# An antibody Fv against a dodecin domain-containing protein

The starting Fv lies across the strands and helix of a dodecin domain-containing protein from Desulfocurvibacter africanus. Structures and effects on binding here come from computation, not experiment.

Target: MAVVKTIEIIAQSEKGFEDAVRTAVSEVAKSVRNIVSVWIKEFEAKVENNQVTVFRVTTKISFMVEK

Starting design: VH: QVQLQQSGPELEKPGASVKISCKASGYISIFDSINWVKQSHGKSLEWIGLINLKYDFTSYNQKFRGKATLTVDKSSSTAYMDLLSLTSEDSAVYFCARSNPLFGQMAYWGSGTPVTVSS VL: DIELTQSPAIMSASPGEKVTMTCSASSSVDDIHWYQQKSGTSPKRWIYDTSNLASGVPGRFSGSGSGNSYSLTISSVEAEDDATYYCQQYPRLRYTFGSGTKVEIK

Co-folded model of the target and the binder:
């Protein structure tokens, strides 16, 4: 029986929200196997001089743990 | 080896501000954050907040909003805490501690920075 | 926020006694971490993920629990165990410490 575990991860990118999500997953994947989903809790863009500079996401990443 | 180097003791007067630092060394992932923890003499540990070393996002204990401001110099991996409008209630030892949400614990602690607010 | 209530606040024990302290969470948590702090020093990671001993922690220490009730047990206390023990949990990038249990060895 597999159990789903969820962790909350914040990541960001200068390229866009999609890239920030990919960054979150790729970094978690260095330590965690069997990632199955990412739920986006919050989107935030930082603004400097009336320009968007950074795209930030607060995510919940779910992965399966074998029991 | 991973170490946290905190700045030295501070003596300040009521109403002043103080800025203390915590430098992290070793490998730092995008998940690594510096936590600040207050301990008044003979009292328990109080979590103040955290700042991420790479992305500088913050999370604060509501009790310390308006009192503490957390910043980071990303190039030197140095976290800072500004304590504003000091009162005698702010006299404490302030620890920094490094955490990673994948593990959920504070594995590495600094030695603490004493802050004394005298009248 | 989840509150962590530690009990007892202070206890005394003689060398060789078994002691148990508890950490109760206001709502269910996944794991509890424990820190040992000796007077005048910074806290040290002691037990992580409820039951795993940190490097260098003597085997007389153990941790257990689930849901909202957790404990730290010392099977046979020794003089060097004189310290305050804090439980801690970590939901959603916010940390919470318990009030601490001071263990005095006479």
């Amino acid at each position: 029986m597999a159990v789903v575990k969820t962790i909350e991860i914040i990541a960001q990118s200068e390229k866009g929200f999609e890239d920030a999500v990919r960054t979150a997953v790729s970094e978690v994947a260095k330590s965690v196997r069997n990632i199955v989903s990412v739920w986006i809790k919050e989107f935030e863009a930082k603004v400097e001089n009336n320009q968007v500079t950074v795209f930030r996401v607060t995510t919940k990443i779910s992965f399966m743990v074998e029991k | 080896q991973v170490q946290l180097q905190q700045s030295g003791p501070e003596l300040e007067k009521p109403g002043a501000s103080v800025k203390i630092s915590c430098k992290a060394s070793g490998y730092i992932s995008i998940f690594d954050s510096i936590n600040w923890v207050k301990q008044s003499h003979g009292k328990s540990l109080e979590w103040i907040g955290l700042i991420n070393l790479k992305y500088d996002f913050t999370s604060y204990n509501q009790k310390f909003r308006g009192k503490a401001t957390l910043t980071v110099d990303k190039s030197s991996s140095t976290a800072y805490m500004d304590l504003l409008s000091l009162t005698s209630e702010d006299s404490a030892v302030y620890f920094c501690a490094r955490s990673n949400p994948l593990f959920g614990q504070m594995a590495y602690w600094g030695s603490g920075t004493p802050v004394t607010v005298s009248s | 926020d989840i509150e962590l209530t530690q009990s007892p606040a202070i206890m005394s024990a003689s060398p060789g006694e078994k002691v148990t302290m508890t950490c109760s969470a206001s709502s269910s948590v996944d794991d509890i971490h424990w820190y040992q702090q000796k007077s005048g020093t910074s806290p040290k990671r002691w037990i992580y993920d409820t039951s795993n001993l940190a490097s260098g922690v003597p085997g007389r220490f153990s941790g257990s629990g689930s849901g909202n009730s957790y404990s730290l047990t010392i099977s046979s206390v020794e003089a060097e165990d004189d310290a305050t023990y804090y439980c801690q949990q970590y939901p959603r990038l916010r940390y919470t410490f318990g009030s601490g249990t001071k263990v005095e060895i006479k």

Binder residues are marked HC (heavy chain) or LC (light chain) and numbered sequentially along each chain; unmarked residues are the target's.

HC Ile30 and HC Phe31 meet the helix, while HC Pro101 and HC Leu102 cover strand residues Ile9 and Ile7. HC Phe57 and LC Leu93 share Ile10, HC Tyr55 rests on Ala11 and Gln12, and HC Asp56 forms salt bridges with Lys46 and Arg56. Each mutant is compared with the incumbent, the best design so far.

## HC phenylalanine 57 to tyrosine, LC arginine 92 to serine

HC Phe57 packs on Ile10; LC Arg92 lies against Glu8, near Lys41 and Lys60. Predicted affinity rises, and this mutant becomes the incumbent. Tyrosine keeps the Ile10 contact, while serine only brushes Glu8. Removing a positive charge near two lysines may help, though neither edit is tested alone.

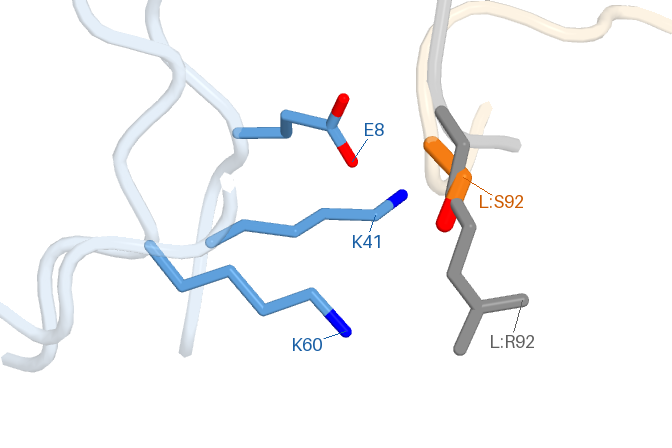
LC arginine 92 to serine (old side chain gray, new orange), with target Glu8, Lys41 and Lys60 in blue. Only one of the repeated predictions is pictured each time, with dashes for its possible hydrogen bonds; the text follows the consensus of the predictions, so the two can differ.

## HC tyrosine 57 to arginine

The ring of HC Tyr57 covers Ile10. The modelled interface deteriorates sharply, and no reliable pose emerges. A flexible cation probably suits neither that hydrophobic surface nor nearby Arg56.

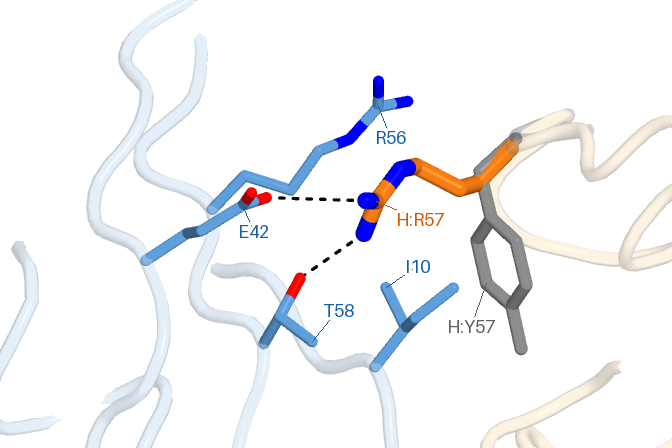
HC tyrosine 57 to arginine, with target Ile10, Glu42, Arg56 and Thr58.

## HC phenylalanine 31 to tyrosine, HC phenylalanine 103 to arginine, LC tyrosine 90 to histidine

HC Phe31 contacts Ile9, Glu27 and Val28, HC Phe103 touches Lys5, and LC Tyr90 has no steady partner. Together the edits are expected to hurt badly. The pose becomes uncertain, so a hydroxyl near Ile9 or an arginine near Lys5 can only be suspected.

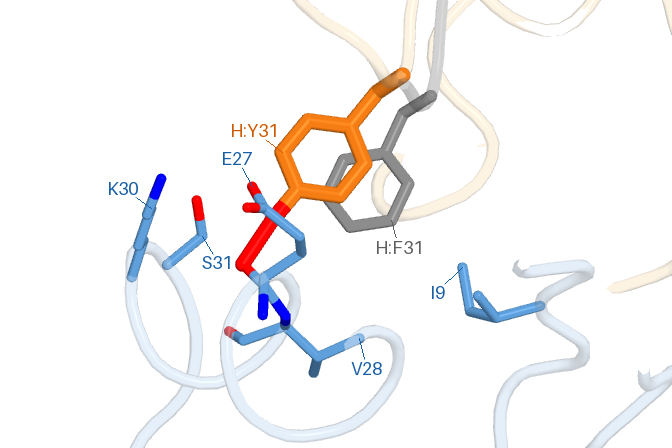
HC phenylalanine 31 to tyrosine, with target Ile9, Glu27, Val28, Lys30 and Ser31.

## HC phenylalanine 31 to leucine

HC Phe31 sits between Ile9 on the strand and Glu27 and Val28 on the helix. Leucine is predicted to stabilize the complex and is carried forward. It keeps Ile9 and Glu27 but gives up Val28, suggesting that fit matters more than bulk here.

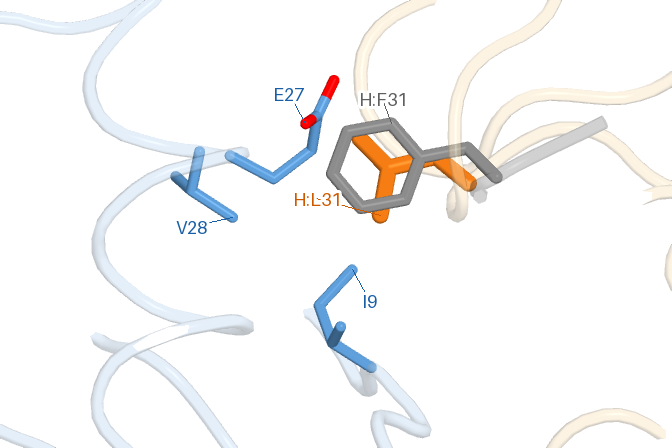
HC phenylalanine 31 to leucine, with target Ile9, Glu27 and Val28.

## HC leucine 102 to valine

In the incumbent, HC Leu102 packs only on Ile7. The modelled interface improves, and valine stays. It touches Ile7, Val28 and Val32, while LC Asp31 gains a salt bridge with Lys5. The shorter side chain may let the loop settle closer to this hydrophobic patch.

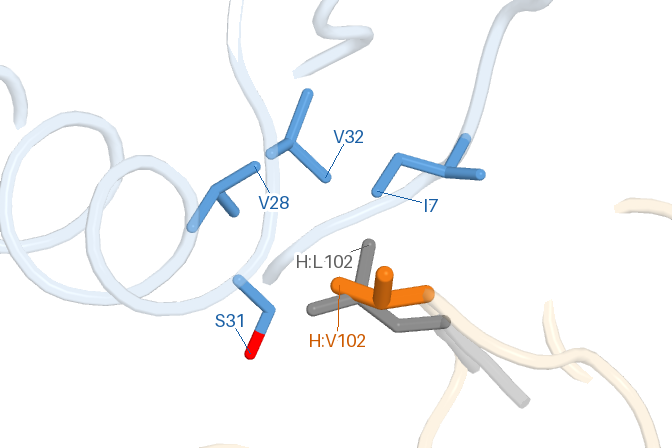
HC leucine 102 to valine, with target Ile7, Val28, Ser31 and Val32.

## HC proline 101 to valine

HC Pro101 rests against Ile9. Predicted affinity falls, so proline remains. Valine also touches Ile9, leaving the loss unexplained by contacts; its branched shape may fit the loop poorly.

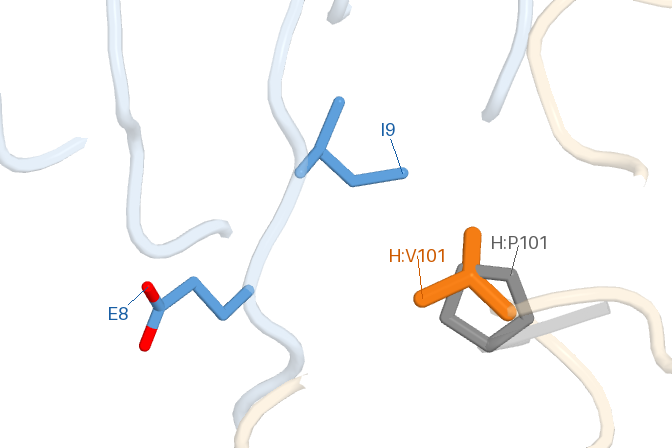
HC proline 101 to valine, with target Glu8 and Ile9.

## HC serine 29 to asparagine, HC aspartate 56 to asparagine, HC tyrosine 57 to phenylalanine

HC Ser29 grazes Glu27, HC Asp56 now only brushes Arg56, and HC Tyr57 covers Ile10. The combination is predicted to destabilize the complex greatly. HC Asn29 hydrogen-bonds to Glu27 and HC Phe57 retains Ile10, but HC Asn56 has no steady partner and LC Ser92 loses a hydrogen bond to Glu8. Losing the negative charge near Arg56 is one plausible cause.

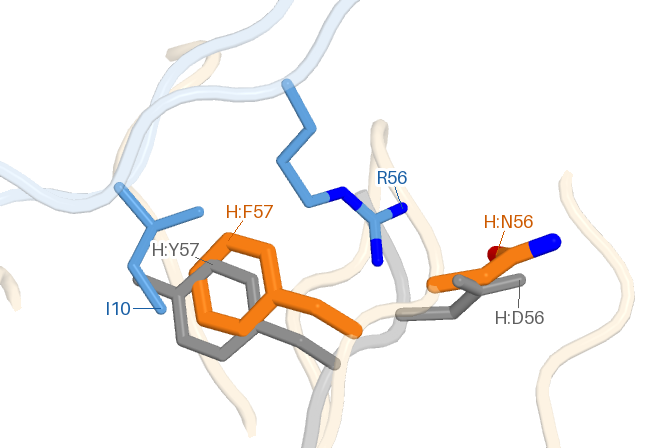
HC tyrosine 57 to phenylalanine and HC aspartate 56 to asparagine, with target Ile10 and Arg56.

## HC aspartate 32 to glutamate, HC proline 101 to leucine

HC Asp32 makes no lasting target contact, while HC Pro101 packs on Ile9. Predicted affinity falls steeply. Glutamate finds no partner either, and leucine merely skims Ile7 and Ile9. It may be too large for this site, although glutamate could also contribute.

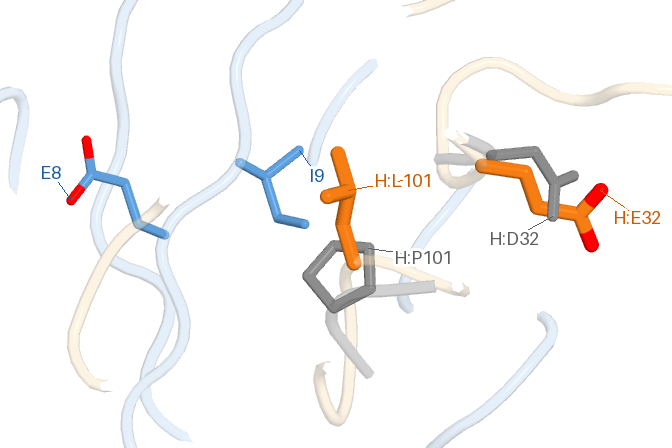
HC proline 101 to leucine and HC aspartate 32 to glutamate, with target Glu8 and Ile9.

## HC isoleucine 30 to valine, HC proline 101 to serine

HC Ile30 leans on Glu27, and HC Pro101 on Ile9. The pair is expected to help, and both edits are kept. Valine preserves the Glu27 contact, serine lightly touches Ile7, Glu8 and Ile9, and HC Phe103 gains Ser31. Smaller side chains may ease the fit, but the credit cannot be divided.

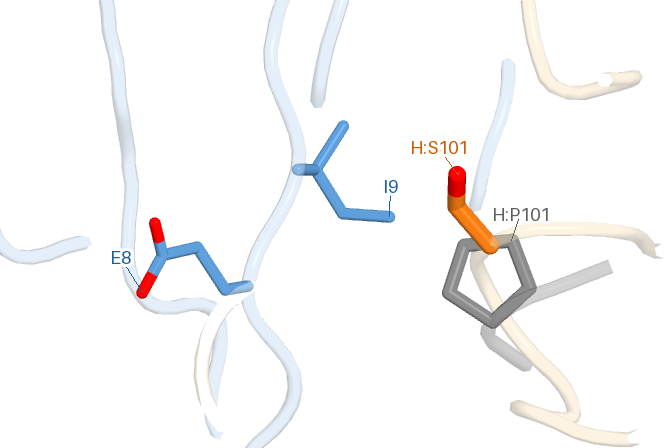
HC proline 101 to serine, with target Glu8 and Ile9.

## HC tyrosine 57 to methionine

HC Tyr57 shares Ile10 with LC Leu93. The modelled interface deteriorates greatly. Methionine reaches Ile10 and Arg56, but LC Leu93 loses Ile10 and HC Phe103 loses Ser31, with new contacts forming elsewhere. Hydrophobicity alone apparently cannot replace a flat ring.

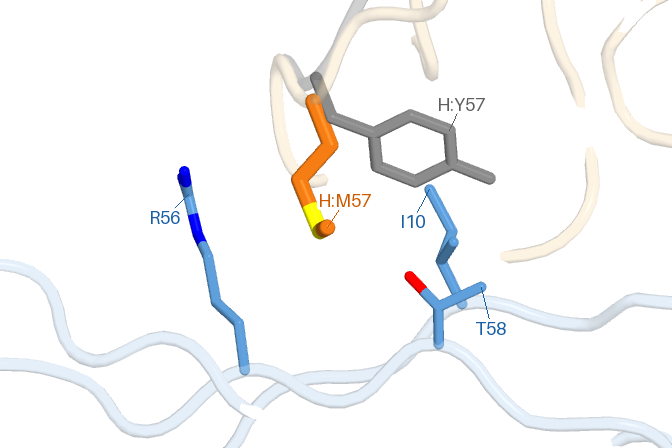
HC tyrosine 57 to methionine, with target Ile10, Arg56 and Thr58.

## HC leucine 31 to arginine, LC serine 92 to threonine

HC Leu31 packs on Ile9 and Glu27; LC Ser92 hydrogen-bonds to Glu8. A large fall in predicted affinity follows. Arginine forms a salt bridge with Glu27 but leaves Ile9 and approaches the like charge of Lys30. Threonine loses the hydrogen bond, and the HC Tyr55–Ala11 and LC Asp49–Lys5 contacts disappear. The new ion pair seems inadequate compensation.

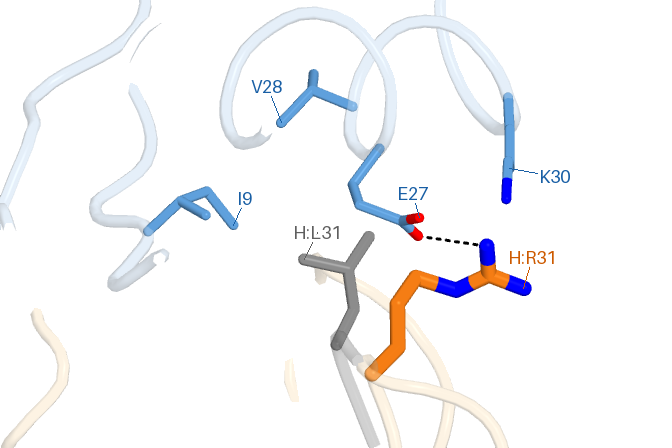
HC leucine 31 to arginine, with target Ile9, Glu27, Val28 and Lys30.

## LC proline 91 to glutamate

LC Pro91 has no steady target contact. Predicted affinity is essentially unchanged, and the incumbent stands. Glutamate forms a salt bridge with Lys60, which LC Ser92 now also hydrogen-bonds. The cost of removing water from the charges may cancel the gain.

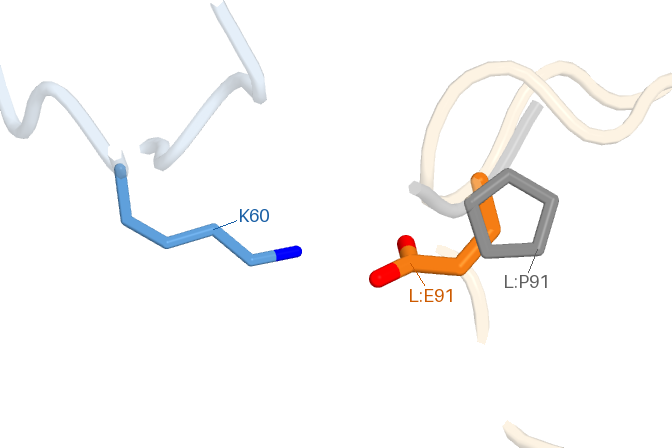
LC proline 91 to glutamate, with target Lys60.

## HC tyrosine 57 to proline

HC Tyr57 presents its ring to Ile10. Proline is expected to hurt severely. It touches Ile10 and Arg56, and the LC gains contacts, so contacts alone do not explain the result. Proline lacks an aromatic face and may also strain the loop.

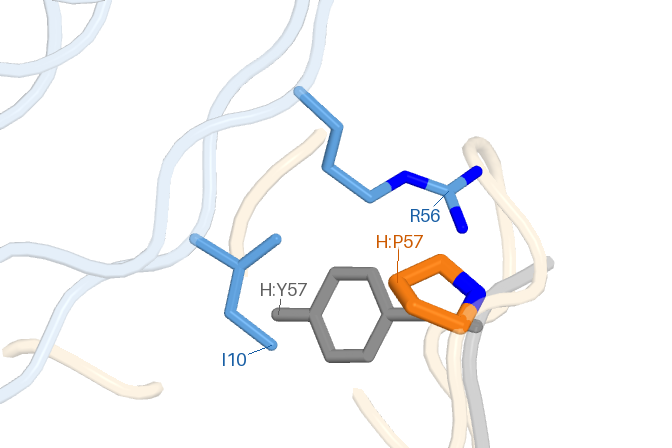
HC tyrosine 57 to proline, with target Ile10 and Arg56.

## HC leucine 31 to isoleucine, HC tyrosine 55 to leucine, LC leucine 93 to proline

HC Leu31 contacts Ile9 and Glu27, and LC Leu93 contacts Glu8 and Ile10. HC Tyr55 covers Ala11 and Gln12 and makes a backbone hydrogen bond with Arg56. This mutant is predicted to destabilize the complex severely. No dependable pose remains, perhaps because three packing sites change at once.

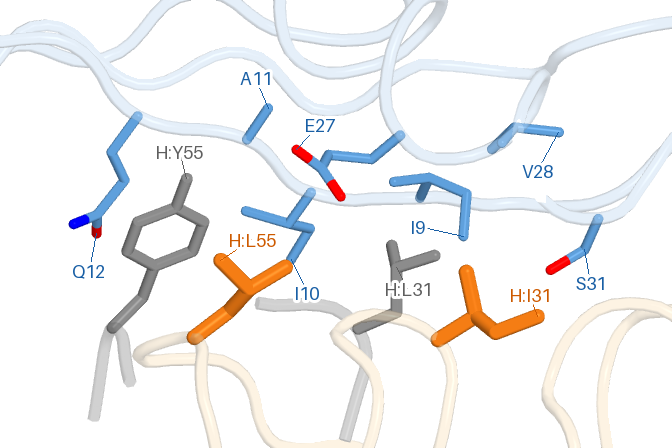
HC tyrosine 55 to leucine and HC leucine 31 to isoleucine, with target Ile9, Ile10, Ala11, Gln12, Glu27, Val28 and Ser31.

## HC tyrosine 27 to tryptophan, HC leucine 31 to glutamate

HC Tyr27 grazes Lys30, while HC Leu31 spans Ile9 and Glu27. The modelled interface deteriorates. Tryptophan finds no steady partner; glutamate retains Ile9 but places its charge near Glu27. Repulsion is a likely contributor, though the edits are not separated.

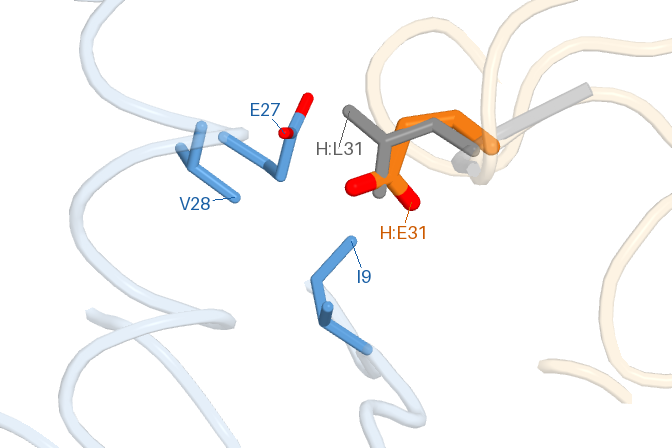
HC leucine 31 to glutamate, with target Ile9, Glu27 and Val28.

## HC phenylalanine 103 to tyrosine, HC methionine 106 to phenylalanine, LC proline 91 to glutamate

HC Phe103 packs on Ser31; HC Met106 and LC Pro91 have no steady target contacts. Predicted affinity rises, and all three edits are retained. HC Tyr103 only brushes Ser31, HC Phe106 stays out of contact, and LC Glu91 makes a backbone hydrogen bond with Lys60. LC Asp30 and LC Tyr90 gain Lys5, and LC Asp30 also hydrogen-bonds to the Thr6 backbone. Since the glutamate alone was neutral, the HC edits probably contribute, perhaps by repositioning the loops.

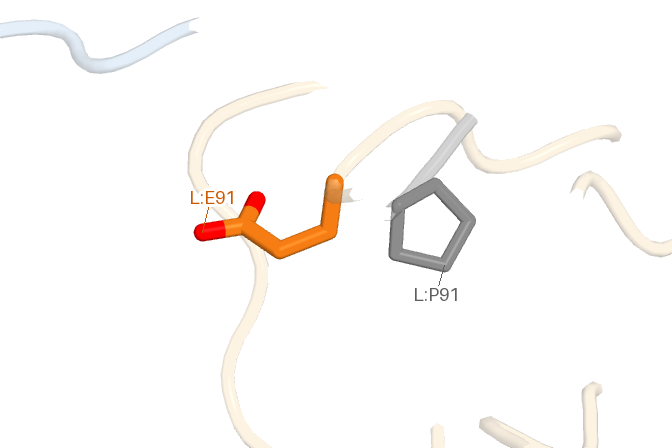
LC proline 91 to glutamate, with no target residue near enough to be drawn.

## What the target wants

This last mutant is the best overall, with a confidently modelled interface and much higher predicted affinity than the start.

Final design: VH: QVQLQQSGPELEKPGASVKISCKASGYISVLDSINWVKQSHGKSLEWIGLINLKYDYTSYNQKFRGKATLTVDKSSSTAYMDLLSLTSEDSAVYFCARSNSVYGQFAYWGSGTPVTVSS VL: DIELTQSPAIMSASPGEKVTMTCSASSSVDDIHWYQQKSGTSPKRWIYDTSNLASGVPGRFSGSGSGNSYSLTISSVEAEDDATYYCQQYESLRYTFGSGTKVEIK

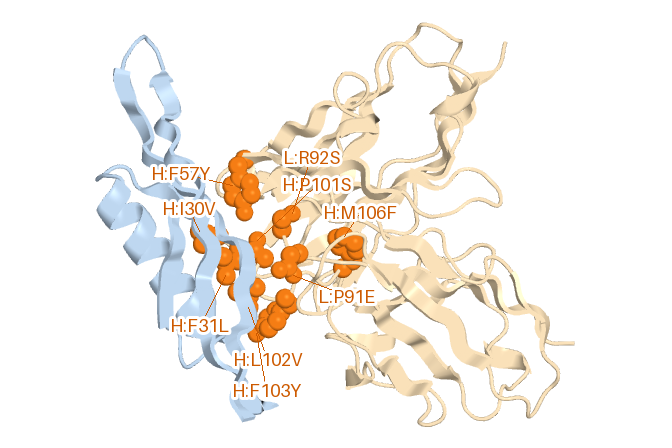
The final complex, target pale blue and binder pale orange, with side chains changed from the start as orange spheres.

The predictions favor compact hydrophobic side chains between strand and helix: leucine at HC 31 against Ile9 and Glu27, and valine at HC 102 against Ile7 and Val28. Valine at HC 30 and serine at HC 101 are favored as a pair. Along the strand, they favor an aromatic ring at HC 57 over Ile10, with HC Tyr55 and LC Leu93 retained alongside.

Around this core, the preferred design meets positive charges with acids: HC Asp56 at Lys46 and Arg56, LC Asp31 at Lys5 and Lys67, and LC Asp30 and LC Asp49 at Lys5.

The predictions argue against arginine, methionine or proline at HC 57 and valine at HC 101. Less certainly, because those edits came in combinations, they discourage charge at HC 31, leucine at HC 101, arginine at LC 92 and neutralizing HC Asp56. An added salt bridge does not by itself ensure a better modelled interface.